# Side-chain swaps in a nanobody designed against a cystatin-B-like protein

The starting design was a 122-residue nanobody (VHH) modelled against a cystatin-B-like protein from Hypanus sabinus. All structures and effects on binding were computed, not measured.

Target sequence: MAPVWTGERPATSDVQNIADAVKSSVEHHIGHKLTTYIAKTCRDQDQPCMLGKLYLIKIDISNNNVLHIEVFVPRQHSISDSVLLAVVENFRMSDPLEPLV

Starting design: QVQLQESGGGLVQAGGSLRLSCTTSGFIFGIFSMSWFRQAPGEEREFVGAILVRKDVTYYADSVKGRFTISRDNAKNTFYLQMNSLKTEDTAVYYCAAAQRDRDTGGTTEYWGQGTQVTVSS

Predicted structure:
């Protein structure tokens, strides 16, 4: 069966750790530092060809402002080797977490 | 239908170098990643390395890091595995694989080549 995204679910502490690993990359993309940076929900997709997983993460950055990020997490390396693939800004918390292309 | 063809395998002396090619046909659009795996007889298929195409980020198994390099030639729809400082334990059938983003779902379709033999003699 080809890999597909899971349904949207609450973020765990493990998902927060993934978000934290790419925080500097997110800040570089958006052009400023983030004092609030809380993973709220996620979806994931297995990547057997790359021996890892893709994550979509909904991140609360305060003031009704939400980011959606896509991250590749390698299975055989430390979480610090995670790669930020996309950041999309200006969502609301109620916006569904959808693939970022 | 999407097809991958590996080439460049062969016999090489330990300490030598070899470059494998993986040529894609009819689907360069939408490729998210290209990967190399290898399998020695009686062993499980082992990840060698991958490139995240749009980010130009490469990532390798510890056993080959520093010796193997993945690169690409967009004009030829070809990805390469440059293997340097080869060891007898690098002997295996080498497979390339591609992951393509599904336009409708954001899911992934995976394609695999048929493999090319690399034999490293002492």
């Amino acid at each position: 069966m080809a890999p597909v995204w899971t349904g949207e679910r609450p973020a765990t502490s493990d998902v927060q750790n993934i978000a934290d690993a790419v925080k500097s990359s997110v800040e570089h993309h958006i052009g400023h530092k983030l004092t609030t940076y809380i993973a709220k929900t996620c979806r994931d997709q297995d990547q057997p060809c790359m021996l890892g997983k893709l994550y979509l993460i909904k991140i609360d950055i305060s003031n009704n402002n939400v980011l959606h990020i896509e991250v590749f997490v390698p299975r055989q390396h430390s979480i610090s080797d995670s790669v930020l693939l996309a950041v999309v800004e200006n969502f609301r918390m109620s916006d569904p977490l959808e693939p970022l292309v | 239908q999407v097809q991958l063809q590996e080439s460049g395998g062969g016999l090489v002396q330990a300490g030598g170098s070899l470059r494998l090619s993986c040529t894609t046909s009819g689907f360069i659009f939408g490729i998210f990643s290209m990967s190399w795996f290898r399998q020695a007889p009686g062993e499980e298929r082992e990840f060698v390395g991958a490139i995240l195409v749009r980010k130009d980020v490469t990532y390798y198994a510890d056993s080959v890091k520093g010796r193997f390099t993945i690169s690409r030639d967009n004009a030829k729809n070809t990805f390469y595995l440059q293997m340097n400082s080869l060891k007898t334990e690098d002997t295996a059938v080498y497979y390339c694989a591609a992951a393509q983003r599904d336009r409708d779902t954001g899911g992934t379709t995976e394609y695999w080549g048929q493999g090319t033999q690399v034999t490293v003699s002492s």

Residues are numbered sequentially along each chain, not by an antibody scheme. The binder gathered residues from all three CDRs and its framework around the target loop bearing Cys49 and Met50. CDR2 also covered target Phe72 and Val83, while CDR3 ran beside target Pro3, Trp5 and Gln45 and reached Glu70. Each variant was built on and compared with the reference, the best design up to that point.

(1) With F32L in CDR1, the binder was predicted to grip the target better. Phe32 had rested against target Gln47, Met50 and Leu54, whereas the smaller leucine kept only Leu54. These contacts did not explain the gain. The variant became the reference.

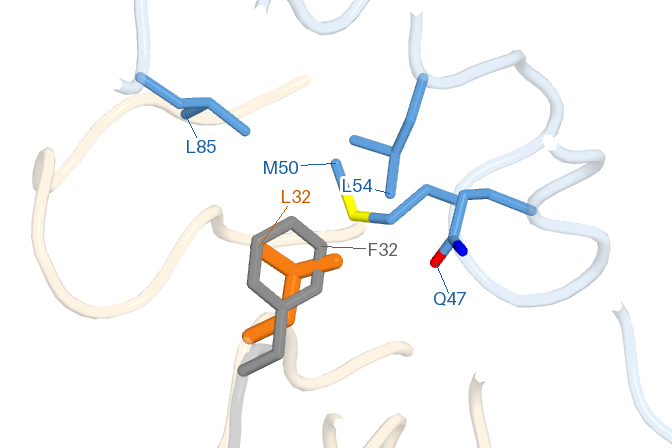
F32L is shown with the old side chain in gray, the new one in orange, and target Gln47, Met50, Leu54 and Leu85 in blue. Here and below, any dashes link polar atoms that lie close in one sampled model; the discussion ignores those that don't recur across predictions.

(2) S33F, A50H and R101I together appeared to impair predicted binding severely and were discarded. Binder Ser33 (CDR1) and Ala50 (CDR2) had lain against target Met50, and Arg101 (CDR3) had formed a salt bridge with target Glu70. The variant could not be placed reliably, so crowding of the methionine and loss of the charge pair were only possible causes.

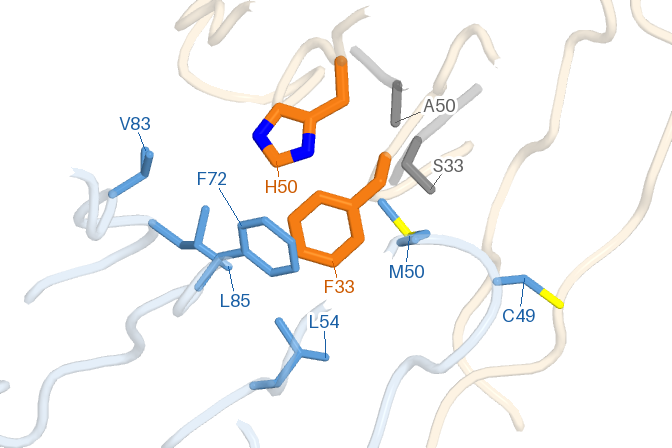
S33F and A50H are shown near target Cys49, Met50 and Phe72.

(3) According to the prediction, the K55G, T105S, T108W variant bound far worse than the reference, which was retained. In CDR2, Lys55 had contacted target Val83, Leu84 and Leu85. In CDR3, Thr105 had only grazed the target, but Thr108 had hydrogen-bonded to target Pro3, Gln45 and Gln47. A bulky indole may have suited that polar site poorly, though no dependable structure emerged.

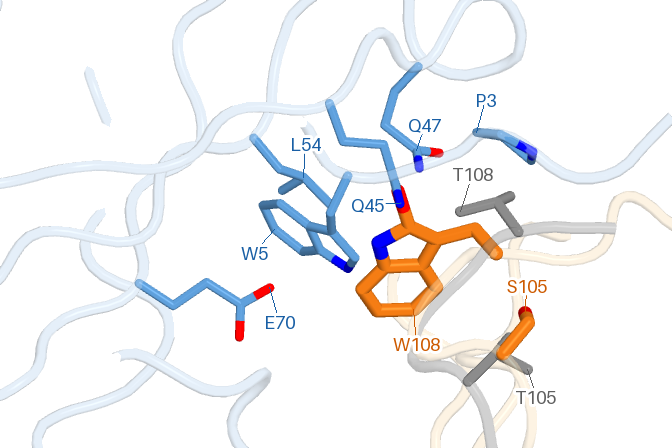
T108W and T105S are shown with target Pro3, Trp5, Gln45 and Gln47.

(4) K55P, D56G and G107D, when placed in the reference, seemed favorable to predicted binding, and all were carried forward. In CDR2, Pro55 retained only target Val83, and position 56 made no lasting contact before or after. In CDR3, Gly107 had skimmed target Pro3 and Gln45, whereas Asp107 lay against target Val4 and hydrogen-bonded to the Trp5 backbone. This added hold may have outweighed the losses, including binder Tyr60's bond to target His77, but no swap was tested alone.

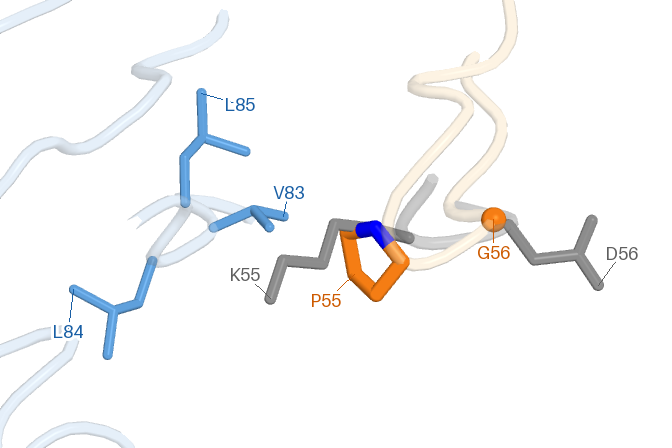
K55P and D56G are shown beside target Val83, Leu84 and Leu85.

(5) With S35V, V57L and D107M, the modelled grip was much weaker, and the swaps were dropped. Binder Ser35 (CDR1) and Asp107 had bonded to the backbones of target Cys49 and Trp5, respectively, while Val57 (CDR2) had touched target Val83. The new arrangement was uncertain, but nonpolar side chains at 35 and 107 would be unlikely to preserve those bonds.

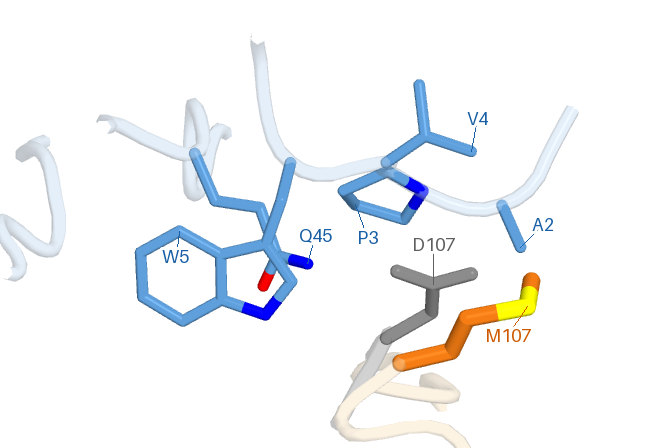
D107M is shown with target Ala2, Pro3, Val4 and Trp5.

(6) D107P alone appeared to impair computed binding greatly, so Asp107 stayed. Proline gave up the contacts with target Val4 and Trp5, merely brushing Pro3 and Gln45, and binder Gly106 lost its bond to target Gln45. Lacking a carboxylate and restricting the backbone, proline probably unsettled this stretch of CDR3. Bonds regained by binder Tyr59 and Tyr60 did not compensate.

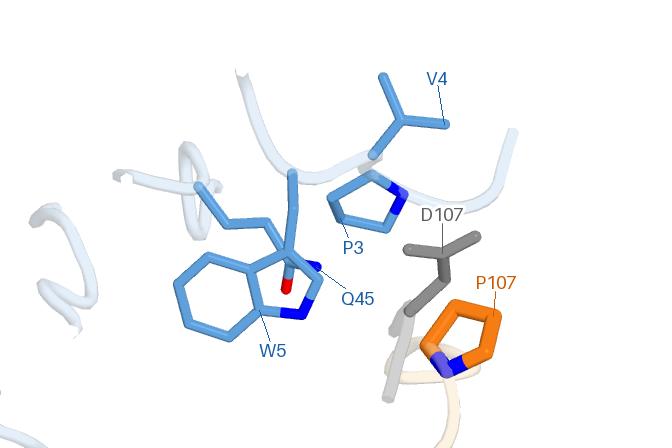
D107P is shown with target Pro3, Val4, Trp5 and Gln45.

(7) The S35R, Y59D, R101G variant was predicted to bind far worse than the reference and was set aside. In CDR2, the Tyr59 ring had spread across target Met50, Phe72, Pro74 and His77, with a hydrogen bond to the Asp81 backbone. Aspartate could hardly cover that surface. The side chains that engaged target Cys49 and Glu70 were replaced too, and without a trustworthy structure the cause remained open.

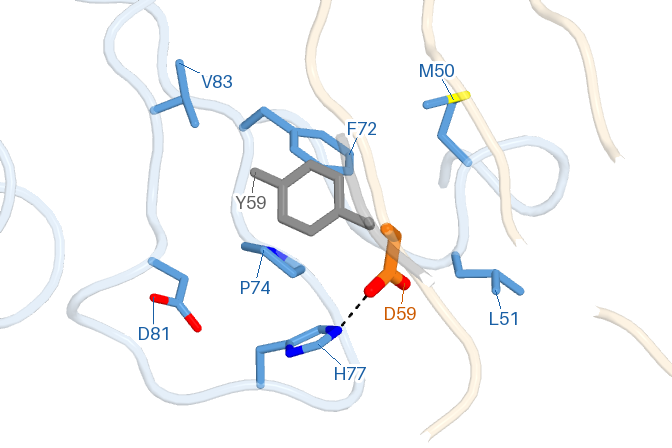
Y59D is shown among target Met50, Phe72, Pro74, His77 and Asp81.

(8) Introducing D107G, T108W and E110A into CDR3 seemed strongly unfavorable to modelled binding, and the reference stood. Gly107 lost the bond to target Trp5. Trp108 reached target Leu54 and Leu85 and kept a backbone bond to Gln45, but forfeited threonine's other hydrogen bonds. Ala110 still touched target Cys49, without glutamate's bond to its backbone. New nonpolar contact apparently could not replace the polar network.

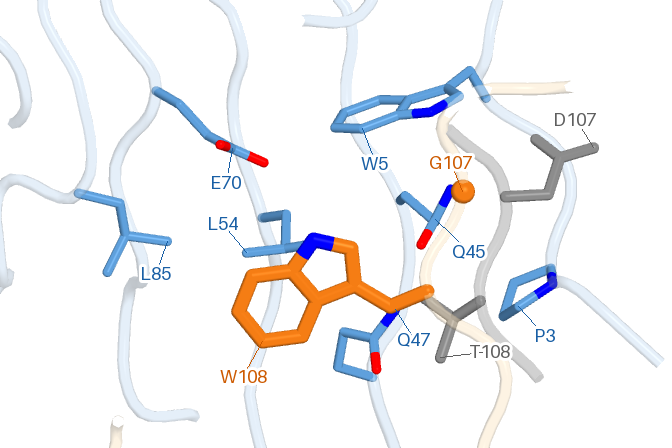
T108W and D107G are shown with target Pro3, Trp5, Gln45, Gln47, Leu54 and Leu85.

(9) With T108R alone, the binder was predicted to hold the target far less well, and threonine was kept. Arginine leaned on target Gln47 and Leu54 but made none of threonine's bonds to Pro3, Gln45 and Gln47. Neighboring binder Gly106 also lost its bond to target Gln45. The site seemed to need a short hydroxyl-bearing side chain, beyond polarity alone.

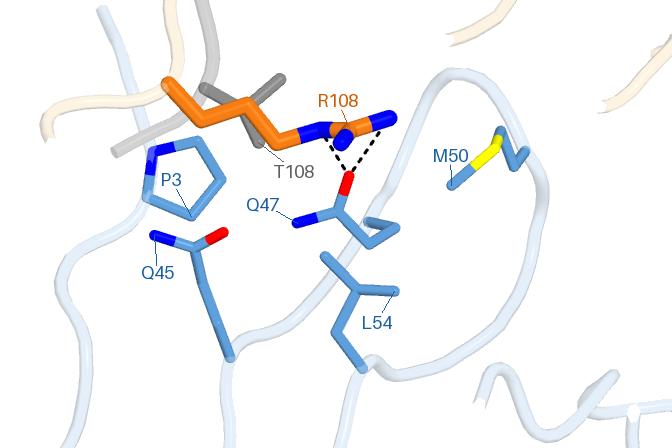
T108R is shown with target Pro3, Gln45, Gln47 and Leu54.

(10) I28T, L32F and M34I, all in CDR1, appeared to improve predicted binding and gave the new reference. Leu32 had by then been only in marginal contact, and the restored phenylalanine settled against target Leu54 and Leu85. Positions 28 and 34 had no stable target contact either way. Because leucine had been preferred in variant 1, the ring's value may have depended on its surroundings, or the other swaps may have helped indirectly.

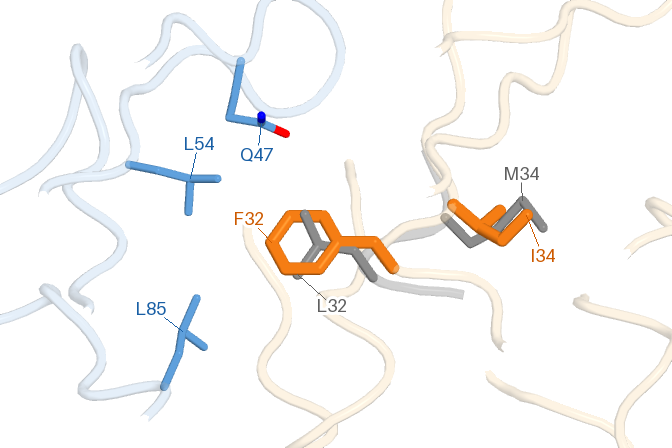
L32F and M34I are shown with target Gln47, Leu54 and Leu85.

(11) According to the prediction, the R101Y variant bound much more weakly than the reference, and it was rejected. Arg101 had lain against target Leu54 and paired with Glu70. Tyrosine instead hydrogen-bonded to target Trp5 and nestled against Trp5 and Val101. The result suggested that the charge pair was worth more than these neutral contacts.

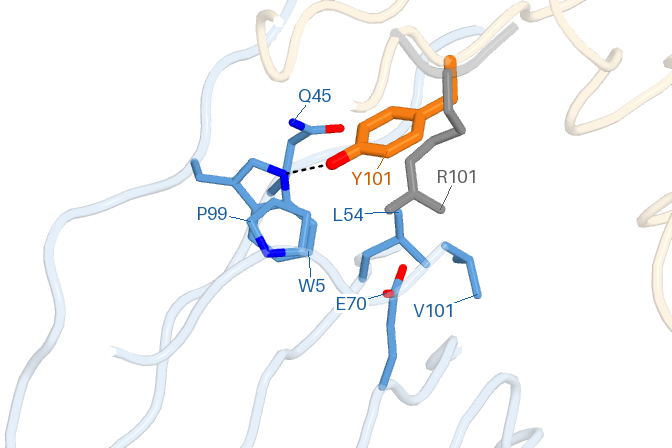
R101Y is shown with target Trp5, Leu54, Glu70 and Val101.

(12) S33M, S35R and R101K, placed in the reference, seemed highly unfavorable to computed binding and were not adopted. The serines had sat against target Met50 and Cys49, where long side chains may not have fitted. Lysine preserved the charge that had paired with target Glu70, but the complex was too uncertain to show whether the bridge survived.

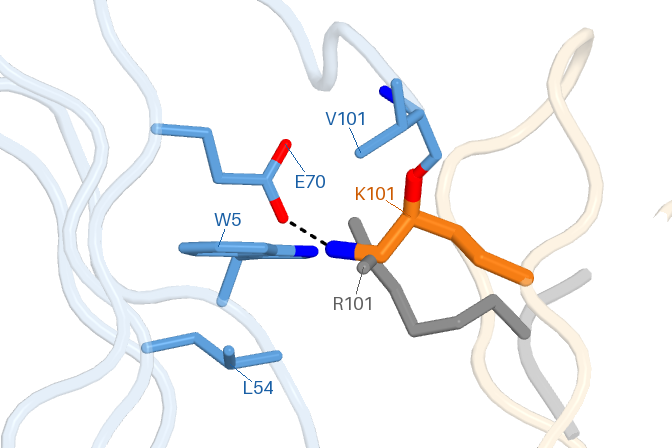
R101K is shown near target Trp5, Leu54, Glu70 and Val101.

(13) With D102M, G106V and D107V in CDR3, the predicted grip was far poorer, leaving the reference unchanged. Met102 lost a faint contact with target Val101. Val106 touched target Trp5 without glycine's backbone bond to it, and Val107 traded target Val4 and Trp5 for Ala2. Binder Thr108 also lost its backbone bonds to target Pro3 and Gln45, suggesting that the branched valines had distorted the loop.

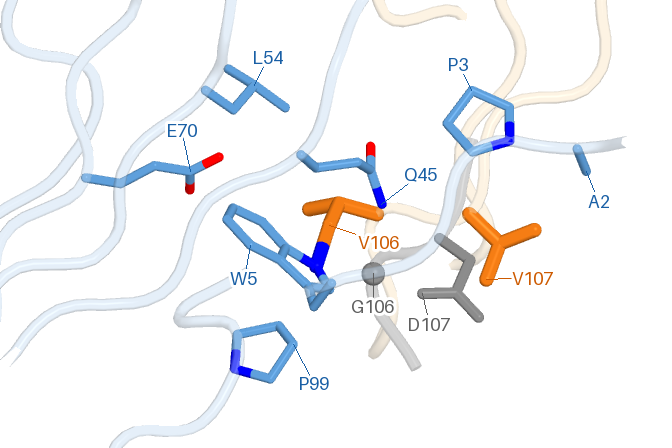
G106V and D107V are shown with target Ala2, Pro3, Trp5 and Gln45.

(14) D102R appeared to impair modelled binding, though less severely, and was not kept. Aspartate and arginine both only grazed target Val101, so the contacts offered no explanation. An indirect effect of reversing the charge beside binder Arg101 was possible.

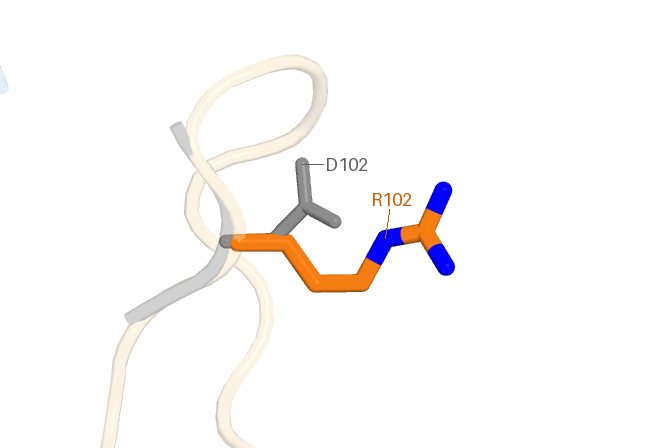
D102R is shown with no target residue near enough to be drawn.

(15) The I34M, D107G, T108G variant was computed to bind far worse than the reference and was discarded. Position 34 remained out of steady contact. The glycines only skimmed the target, without the hydrogen bonds that Asp107 and Thr108 had made to target Pro3, Trp5, Gln45 and Gln47. Lost bonds and a more flexible CDR3 were plausible causes.

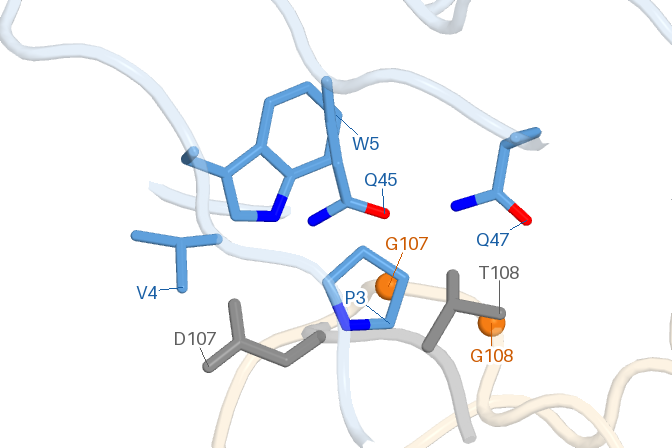
T108G and D107G are shown with target Pro3, Val4, Trp5, Gln45 and Gln47.

(16) E110W in CDR3 seemed very unfavorable to predicted binding, and glutamate was retained. Glu110 had contacted target Pro48 and bonded to the Cys49 backbone. Tryptophan lay against target Pro3, Pro48 and Leu51, and the binder shifted, separating its Ser33 and Ser35 from target Met50 and Cys49. The large ring probably disturbed the seating of that target loop.

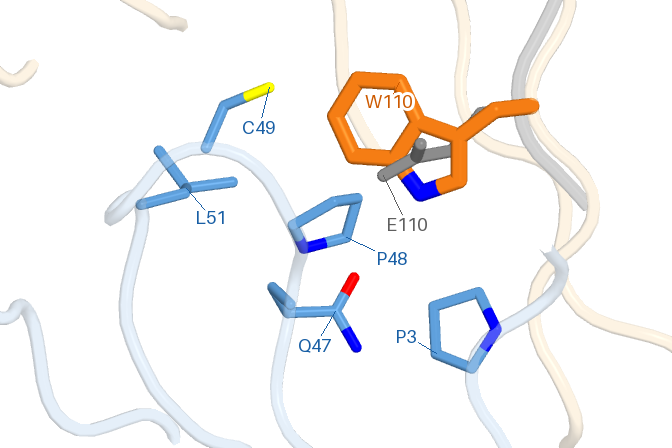
E110W is shown with target Pro3, Pro48, Cys49 and Leu51.

The best design overall was variant 10, which differed from the start by I28T, M34I, K55P, D56G and G107D. It was predicted to bind far better than the starting design, with a confidently modelled interface.

Final design: QVQLQESGGGLVQAGGSLRLSCTTSGFTFGIFSISWFRQAPGEEREFVGAILVRPGVTYYADSVKGRFTISRDNAKNTFYLQMNSLKTEDTAVYYCAAAQRDRDTGDTTEYWGQGTQVTVSS

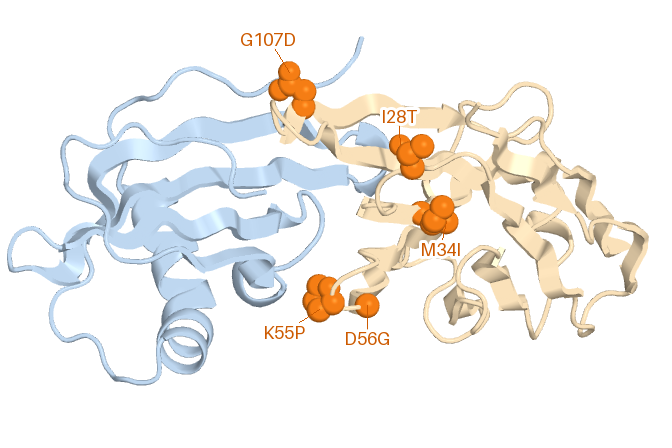
The final complex is shown with the target in pale blue, the binder in pale orange, and side chains that differ from the start as orange spheres.

The predictions favored a binder whose CDR3 hydrogen-bonded along the target's N-terminal segment and its Gln45 and Gln47, using Gly106, Asp107 and Thr108. They also favored a positive Arg101 facing target Glu70, and Glu110 bonded to the target Cys49 backbone. Single swaps supported the choices at 101, 107, 108 and 110, as well as aspartate over arginine at 102.

On the weaker evidence of combined swaps and contacts, they favored small binder residues at 33, 35 and 50 around target Cys49 and Met50, an aromatic Tyr59 over target Phe72 and Pro74, and nonpolar Leu52, Pro55 and Val57 against target Val83. Binder position 32 accepted leucine or phenylalanine, and the contacting framework aromatics Phe37, Phe47 and Trp112 went untested. The predictions argued against adding bulk around the target's Cys49 loop, removing the salt bridge, placing proline at binder position 107, or trading CDR3 hydrogen bonds for nonpolar contact.